Designing a minibinder for a colicin D domain-containing protein

A methionine, with its flexible, greasy side chain, lies on a strand of the target, flanked by loops and a nearby helix. This patch is the binding site on a colicin D domain-containing protein from Mycobacterium persicum. All structures and binding effects described here come from computer prediction, not from measurement.

The target sequence is: MERKYYHAKDFGVTDSRGRAGFDAFDRAVKQVVNDPATMHIQGTYRGQPAIIDYNPKSGLCVIQTPDGRFISGWRLNYEQAAYVLNEGKLGGD

The starting binder, 67 residues long, is: MSEEEKEKLAKAYWRSAIRSLFRGYIKKAKEKGYSDEEIKKELKAMLKRIAKRTPGFGPEYLEEEIE

The two are predicted to dock like this:
Amino acid sequence: MERKYYHAKDFGVTDSRGRAGFDAFDRAVKQVVNDPATMHIQGTYRGQPAIIDYNPKSGLCVIQTPDGRFISGWRLNYEQAAYVLNEGKLGGD
Amino acid sequence: MSEEEKEKLAKAYWRSAIRSLFRGYIKKAKEKGYSDEEIKKELKAMLKRIAKRTPGFGPEYLEEEIE
């Protein structure tokens, strides 16, 4: 969460960097992952196996390892969303 | 909201995302001079790739978009 906090505003988290902000970001990430509208795509991130959790309602994406550990997340643009859906890839391949 | 209503709403969002993907592909394919047959073949291939990677995604979400 901390290394990727610069993405937190995409998830609606505006708190200053700190424990409260990290907790809010963690909750927002979990909200995306658990949303019924989220697609849980078995793909790759930067060439490595990953689960890409893409929410077409919000445009938000959460990337986790196959065993469920948070890697990153942000709001996808159209080209990124199309690439995820069509090829299952994100992060430069 | 009931579980049935949540599932219907989720499917609607998934269908909308696929429509957007298809419209973008079709526009570019027509600009390159692809035939209707070539386009339909690729749309079906996209459906297979999406379904293969996405648990819970069924072909019924997409058949309407090809026809």
């Amino acid at each position: 969460m901390e290394r990727k906090y610069y993405h937190a505003k995409d998830f609606g988290v505006t708190d200053s960097r700190g424990r409260a902000g990290f907790d809010a970001f963690d909750r927002a990430v979990k909200q995306v992952v658990n949303d019924p509208a989220t697609m849980h795509i078995q793909g790759t991130y930067r060439g490595q196996p990953a689960i890409i959790d893409y929410n077409p309602k919000s445009g938000l994406c959460v990337i986790q390892t196959p065993d469920g550990r948070f890697i990153s997340g942000w709001r996808l643009n159209y080209e990124q969303a199309a690439y995820v859906l069509n090829e299952g890839k994100l992060g430069g391949d | 909201m009931s579980e049935e209503e949540k599932e219907k709403l989720a499917k609607a969002y998934w269908r909308s995302a696929i429509r957007s993907l298809f419209r973008g592909y079709i526009k570019k394919a027509k600009e390159k001079g692809y035939s209707d047959e070539e386009i339909k073949k690729e749309l079906k291939a996209m459906l297979k790739r999406i379904a293969k990677r996405t648990p819970g995604f069924g072909p019924e979400y997409l058949e309407e978009e090809i026809e």

The binder's first helix lays Ala10, Tyr13, Trp14 and Ala17 against the target's Pro36, Ala37, Met39, Pro56 and Lys57. From its second helix, Arg49 and Arg53 hydrogen-bond to the end of a target helix, around Asn86. All changes are made in the binder, and each mutant is built on and compared with the running best, initially the starting design.

How is the predicted favourability of binding affected by glutamate in place of Asp36 and leucine in place of Glu65?

Result: It goes up, and both changes are carried forward. These positions, in the second and third helices, make no lasting contact with the target before or after. Both new residues suit helices well and might steady the fold, but the contacts do not explain the gain.

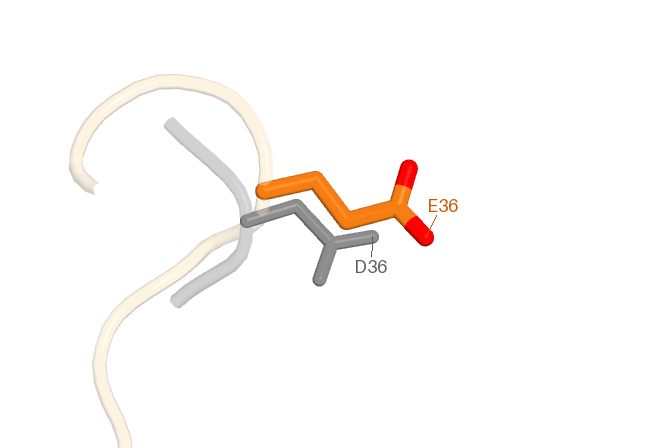
Glutamate in place of Asp36, with no target residue near enough to draw; in the close-ups, old side chains are gray, new ones orange and target residues blue. Each close-up shows one of several predicted models, with close polar atoms joined by dashes; the text goes by what most predictions agree on, which may be fewer bonds.

With isoleucine in place of Leu9, histidine in place of Ala10 and leucine in place of Phe57, does modelled binding match, exceed or fall short of the running best?

Result: It falls far short, and no reliable binding arrangement emerges. Leu9 was off the interface, Ala10 grazed the target's Pro36 and Ala37, and the loop residue Phe57 rested on the target's Met39. Aromatic rings pair well with methionine, so losing this one may matter, though the changes cannot be separated.

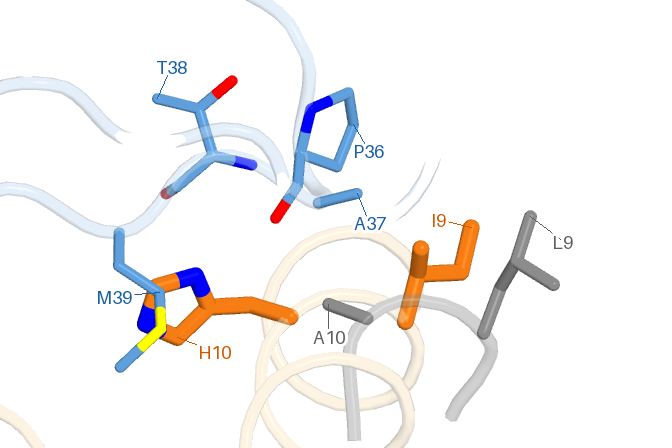
Isoleucine in place of Leu9 and histidine in place of Ala10, beside target residues Pro36 to Met39.

Is a mutant with isoleucine in place of Leu9, histidine in place of Ala10 and glutamate in place of Pro55 predicted to bind more tightly?

Result: No, much less tightly. Ile9 reaches the target's Pro36, and His10 hydrogen-bonds to the target backbone at Pro36 and Thr38. But Glu55, in the binder's loop, gives up proline's contact with the target's Gln42. Trp14 also loses its hydrogen bond to the target's Ala37, and Thr54 leaves the target's Met39. The new contacts apparently do not make up for the old.

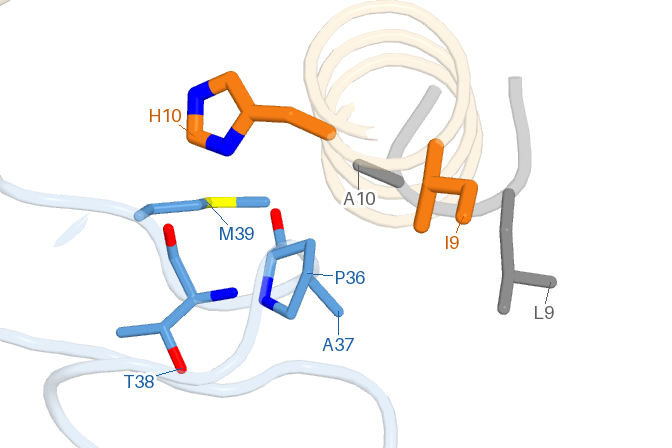
Isoleucine in place of Leu9 and histidine in place of Ala10, shown with the target's Pro36, Ala37, Thr38 and Met39.

Is the binder improved by glutamate in place of Ala10 and methionine in place of Arg53?

Result: It appears not; predicted binding worsens greatly, leaving no dependable model of the complex. Arg53 lay against the target's Ile41, Glu87 and Gly88 and hydrogen-bonded to the backbone of its Asn86 and Glu87. Methionine is long but lacks arginine's hydrogen-bond donors. That is a plausible cause, although Glu10 also brings a charge near a nonpolar stretch of target loop.

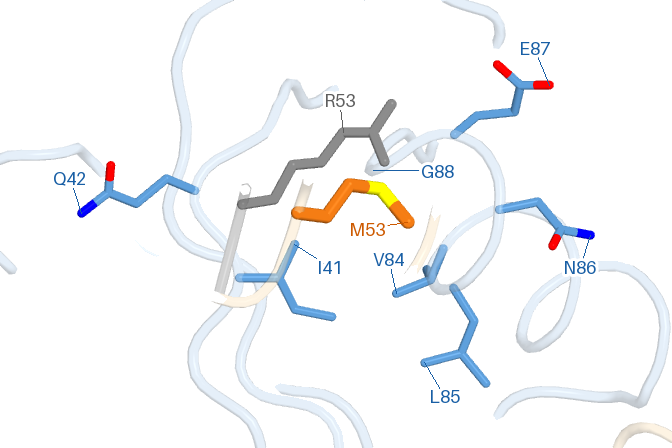
Methionine in place of Arg53, among the target's Ile41, Gln42 and Val84 to Gly88.

Do alanine in place of Gly24 and glutamine in place of Arg53 impair predicted binding?

Result: Yes, severely, and the binder cannot be placed with confidence. Gly24, in the first helix, only brushed the target's Tyr78. Glutamine can donate hydrogen bonds, but it is shorter than arginine and uncharged, so it may fail to reach the end of the target helix. The added methyl group at position 24 could also contribute.

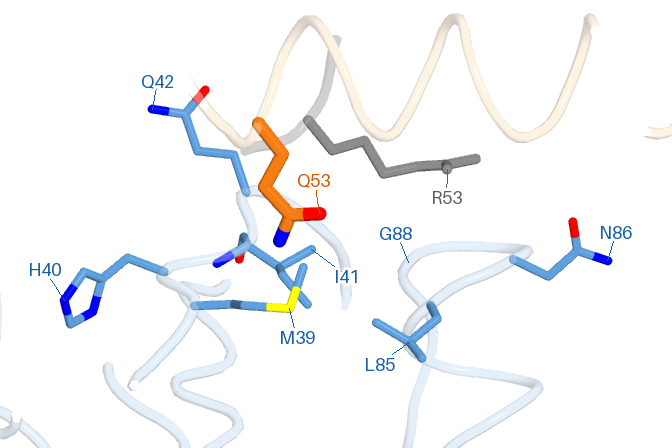
Glutamine in place of Arg53, laid onto the earlier design's pose, near the target's Ile41, Gln42, Asn86 and Gly88.

What do histidine in place of Tyr13, glutamine in place of Ser20 and glycine in place of Met46 do to the computed favourability of binding?

Result: It goes down sharply. His13 still lies against the target's Ala37 and Lys57, though with a smaller ring. Positions 20 and 46 lose their light touches on the target's Tyr78 and Asn86, respectively. These losses look modest for so large a fall; glycine may also loosen the second helix.

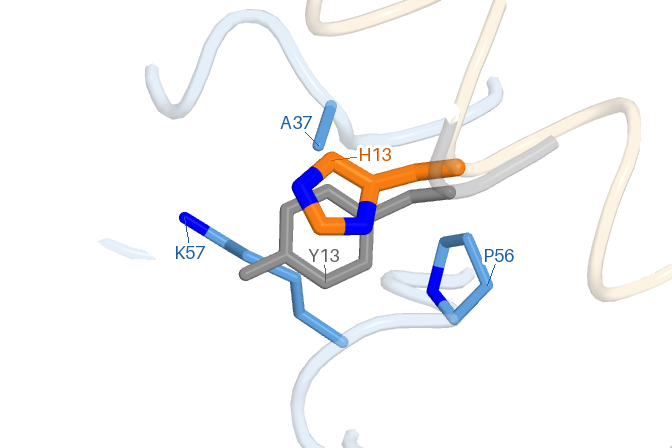
Histidine in place of Tyr13, with the target's Ala37, Pro56 and Lys57.

Does a mutant with tryptophan in place of Ala10, tyrosine in place of Leu21 and phenylalanine in place of Arg53 retain, exceed or fall short of the running best's predicted binding?

Result: It falls far short, with no trustworthy placement on the target. Leu21 sat against the target's Ala82, where tyrosine may be too bulky, and tryptophan greatly enlarges position 10. Phenylalanine cannot supply Arg53's side-chain hydrogen bonds. Any of these could be responsible.

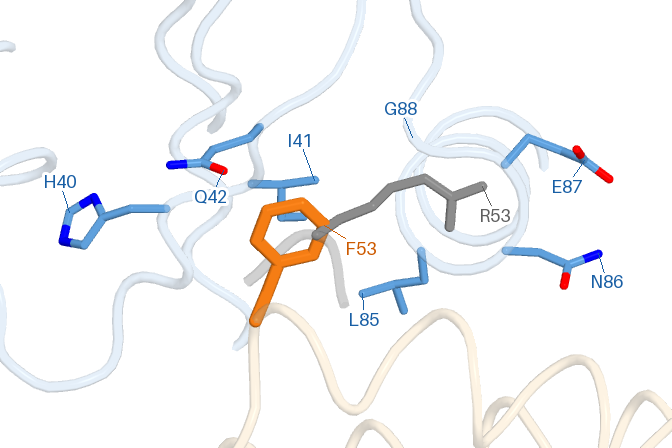
Phenylalanine in place of Arg53, laid onto the earlier design's pose, near the target's His40 to Gln42 and Leu85 to Gly88.

Is binding expected to be tighter with lysine in place of Ala12 and valine in place of Ile50?

Result: Yes, it is tighter, and this mutant becomes the running best. Position 12 stays clear of the target. Ile50, in the second helix, only skimmed the target's Met39 and Leu85, whereas the shorter valine settles against Leu85. A snugger nonpolar fit is possible, but Lys12 may share the credit.

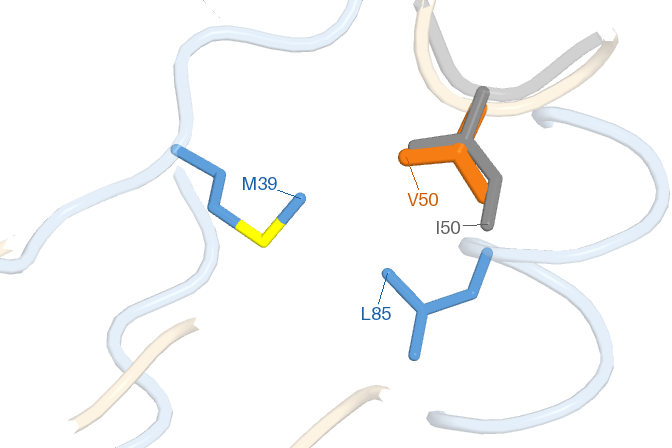
Valine in place of Ile50, next to the target's Met39 and Leu85.

Do glycine in place of Ala10 and leucine in place of Tyr13 improve the binder?

Result: It appears not; modelled binding is far worse, and no convincing complex forms. Tyr13 offered a broad ring to the target's Ala37 and Lys57, which leucine cannot reproduce. Glycine removes the methyl group near the target's Pro36 and may weaken the first helix.

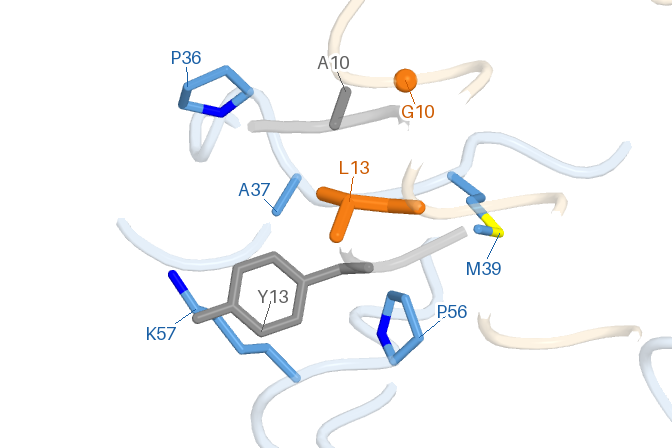
Glycine in place of Ala10 and leucine in place of Tyr13, with the target's Pro36, Ala37, Met39, Pro56 and Lys57.

Is predicted binding impaired by arginine in place of Lys6, phenylalanine in place of Tyr13 and glutamate in place of Arg53?

Result: Yes, greatly, and the binder sits differently. Position 6 leaves the target's Pro36, and Phe13 moves from the target's Ala37 and Lys57 to its Glu79. Glu53 abandons arginine's contacts and hydrogen-bonds to the target's Tyr78. A negative charge is probably ill suited to the original spot, beside backbone carbonyls and the target's Glu87.

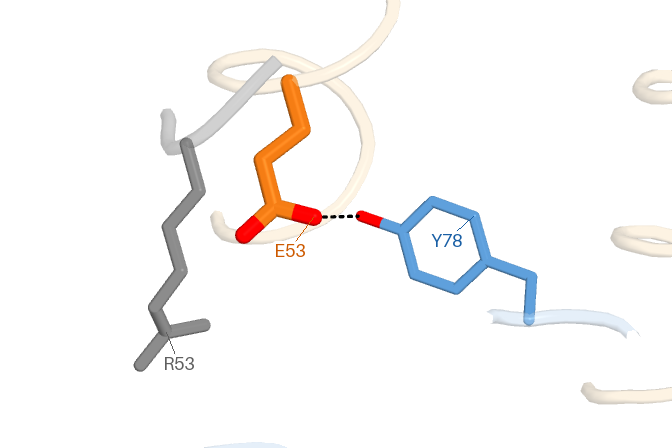
Glutamate in place of Arg53, near the target's Tyr78, with the old binder laid onto the new pose.

How does the expected favourability of binding respond to serine in place of Ala10 and proline in place of Met46?

Result: It drops steeply, and the binder's position becomes uncertain. Serine is a small change beside the target's Pro36 and Ala37. Proline removes the methionine that leaned on the target's Asn86 and may kink the helix bearing Arg49 and Arg53, making it the likelier cause.

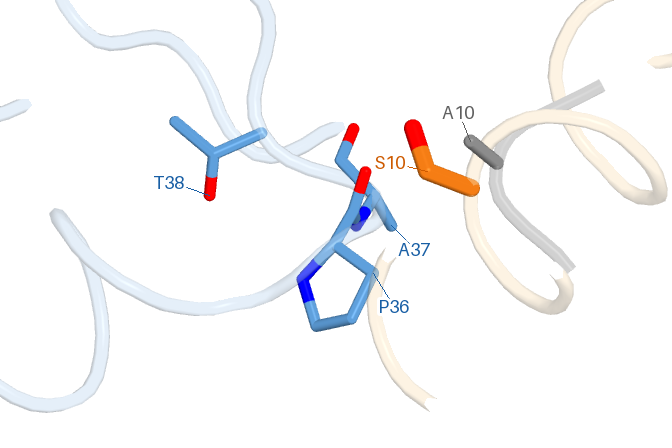
Serine in place of Ala10, laid onto the earlier design's pose, by the target's Pro36, Ala37 and Thr38.

With isoleucine in place of Val50 and isoleucine in place of Pro59, is the running best's computed binding retained, exceeded or reduced?

Result: It is roughly retained, and the running best stands. The restored Ile50 meets the target's Leu85 as valine does, while position 59, in the third helix, stays away from the target. Either branched side chain seems to serve at position 50, which weakens the case that valine drove the earlier gain.

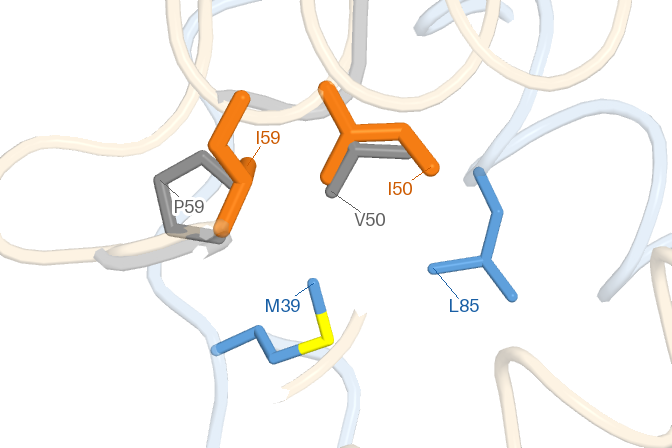
Isoleucine in place of Val50 and of Pro59, with the target's Met39 and Leu85.

Is a mutant with isoleucine in place of Leu9, histidine in place of Ala10 and tyrosine in place of Leu62 predicted to hold the target more tightly?

Result: Yes, more tightly, and all three changes are kept. Ile9 just reaches the target's Pro36, while His10 and the third helix's Tyr62 make no lasting target contact. Elsewhere, Trp14 gains the target's Pro56 and Thr54 its Ile41, while Lys6 leaves its Pro36, suggesting an indirect benefit. Since Ile9 and His10 are tolerated here, their earlier failures may owe more to the accompanying changes at Phe57 and Pro55.

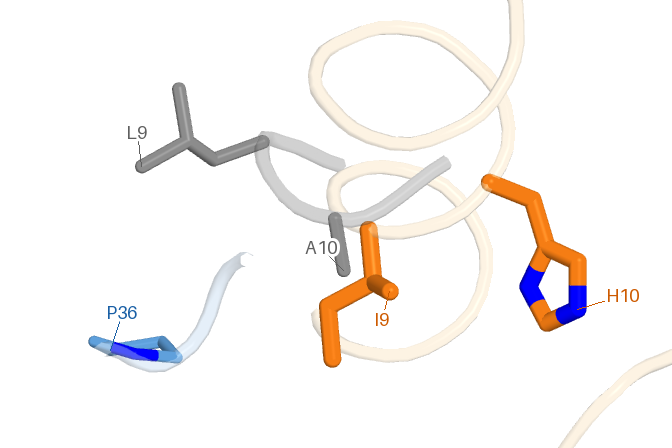
Isoleucine in place of Leu9 and histidine in place of Ala10, near the target's Pro36, with the old binder laid onto the new pose.

Is the binder made better by glutamate in place of Ser20 and glutamate in place of Pro55?

Result: It appears not; predicted binding weakens greatly. Glu20 grazes the target's Tyr78 as serine did, but Glu55 again loses the target's Gln42. Despite new contacts from Met1 and Ile9, Arg53 loses its backbone hydrogen bond to the target's Gln42, Arg49 a hydrogen bond to its Asn86, and Thr54 its hold on the target's Ile41. Proline's rigidity may keep this stretch aligned.

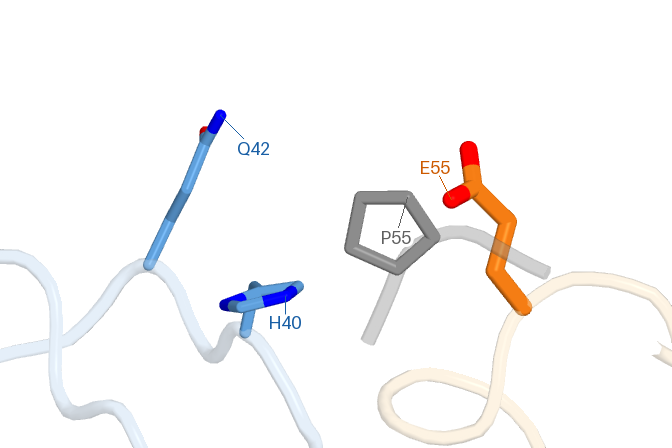
Glutamate in place of Pro55, beside the target's His40 and Gln42.

Do glutamate in place of Pro55, leucine in place of Phe57 and aspartate in place of Tyr61 harm modelled binding?

Result: Yes, badly. The two loop positions let go of the target's Gln42 and Met39, while position 61 remains off the interface. Arg49, Arg53 and Thr54 each lose contacts too. The first helix gains some, including Trp14 against the target's Leu85, but these apparently cannot replace the loop's grip on the target strand.

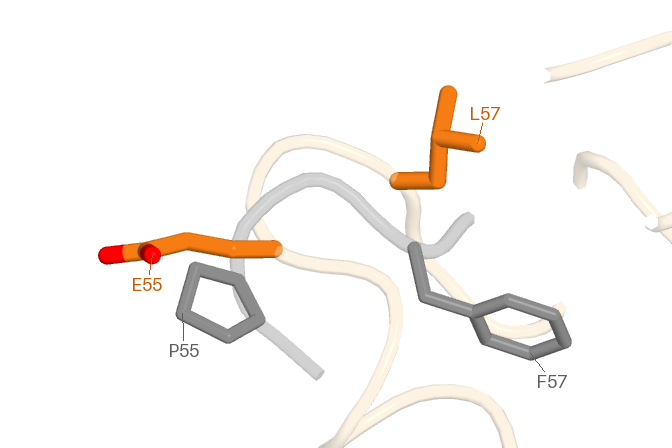
Glutamate in place of Pro55 and leucine in place of Phe57, with the old binder laid onto the new pose and no target residue near enough to draw.

How do glutamine in place of Arg53 and glutamine in place of Pro55 affect the predicted favourability of binding?

Result: It goes far down. Gln53 keeps contact with the target's Ile41 but none of arginine's hydrogen bonds, and Gln55 trades the target's Gln42 for a faint touch on its His40. Val50 and Thr54 also lose contacts, while Leu21 and Tyr25 gain hydrogen bonds to the target's Tyr78. Polarity alone seems insufficient at position 53.

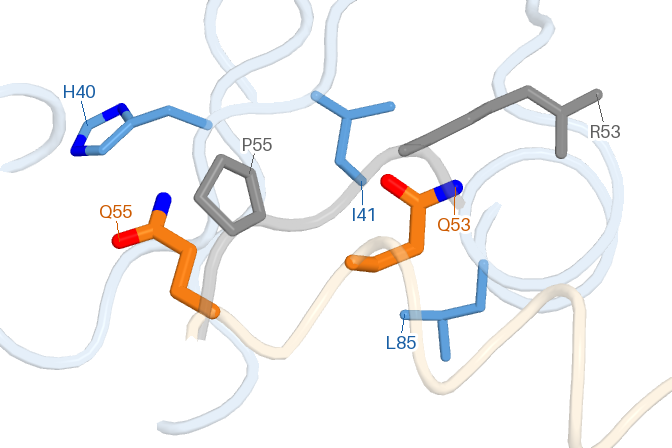
Glutamine in place of Arg53 and of Pro55, near the target's His40, Ile41 and Leu85, with the old binder laid onto the new pose.

The best design overall carries Ile9, His10, Lys12, Glu36, Val50, Tyr62 and Leu65. It is predicted to bind far better than the start, with a confidently modelled interface.

Its sequence is: MSEEEKEKIHKKYWRSAIRSLFRGYIKKAKEKGYSEEEIKKELKAMLKRVAKRTPGFGPEYYEELIE

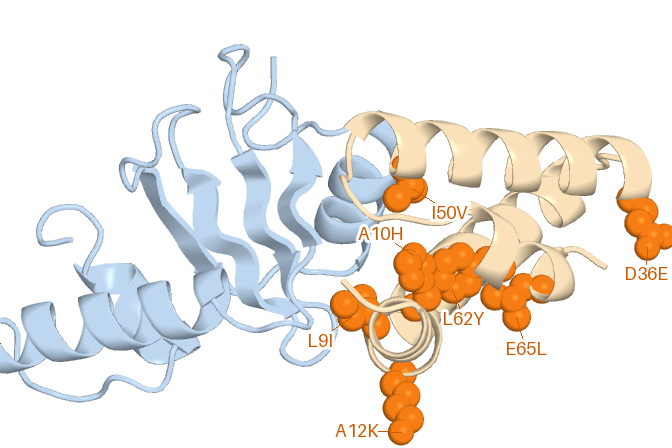
The final complex, with the target pale blue, the binder pale orange and side chains that differ from the start as orange spheres.

What does this target want from a binder? The predictions favor arginines at binder positions 49 and 53, donating hydrogen bonds around the target's Asn86 and Glu87, followed by a loop in which Thr54, Pro55 and Phe57 cover the target's Met39, Ile41 and Gln42. They favor the large rings of Tyr13 and Trp14 against the target's loops at Ala37, Pro56 and Lys57, with the small Ala17 alongside. Nonpolar Leu21 and valine or isoleucine at position 50 suit the target helix at Ala82 and Leu85, and in the final model the binder's Lys28 forms a salt bridge with the target's Glu79.

The predictions disfavor replacing Tyr13, Arg53, Pro55 or Phe57, and putting glycine or proline at position 46, although each was tested only alongside other changes. The favored mutants leave these residues alone and vary mostly positions at the edge of the interface or beyond it.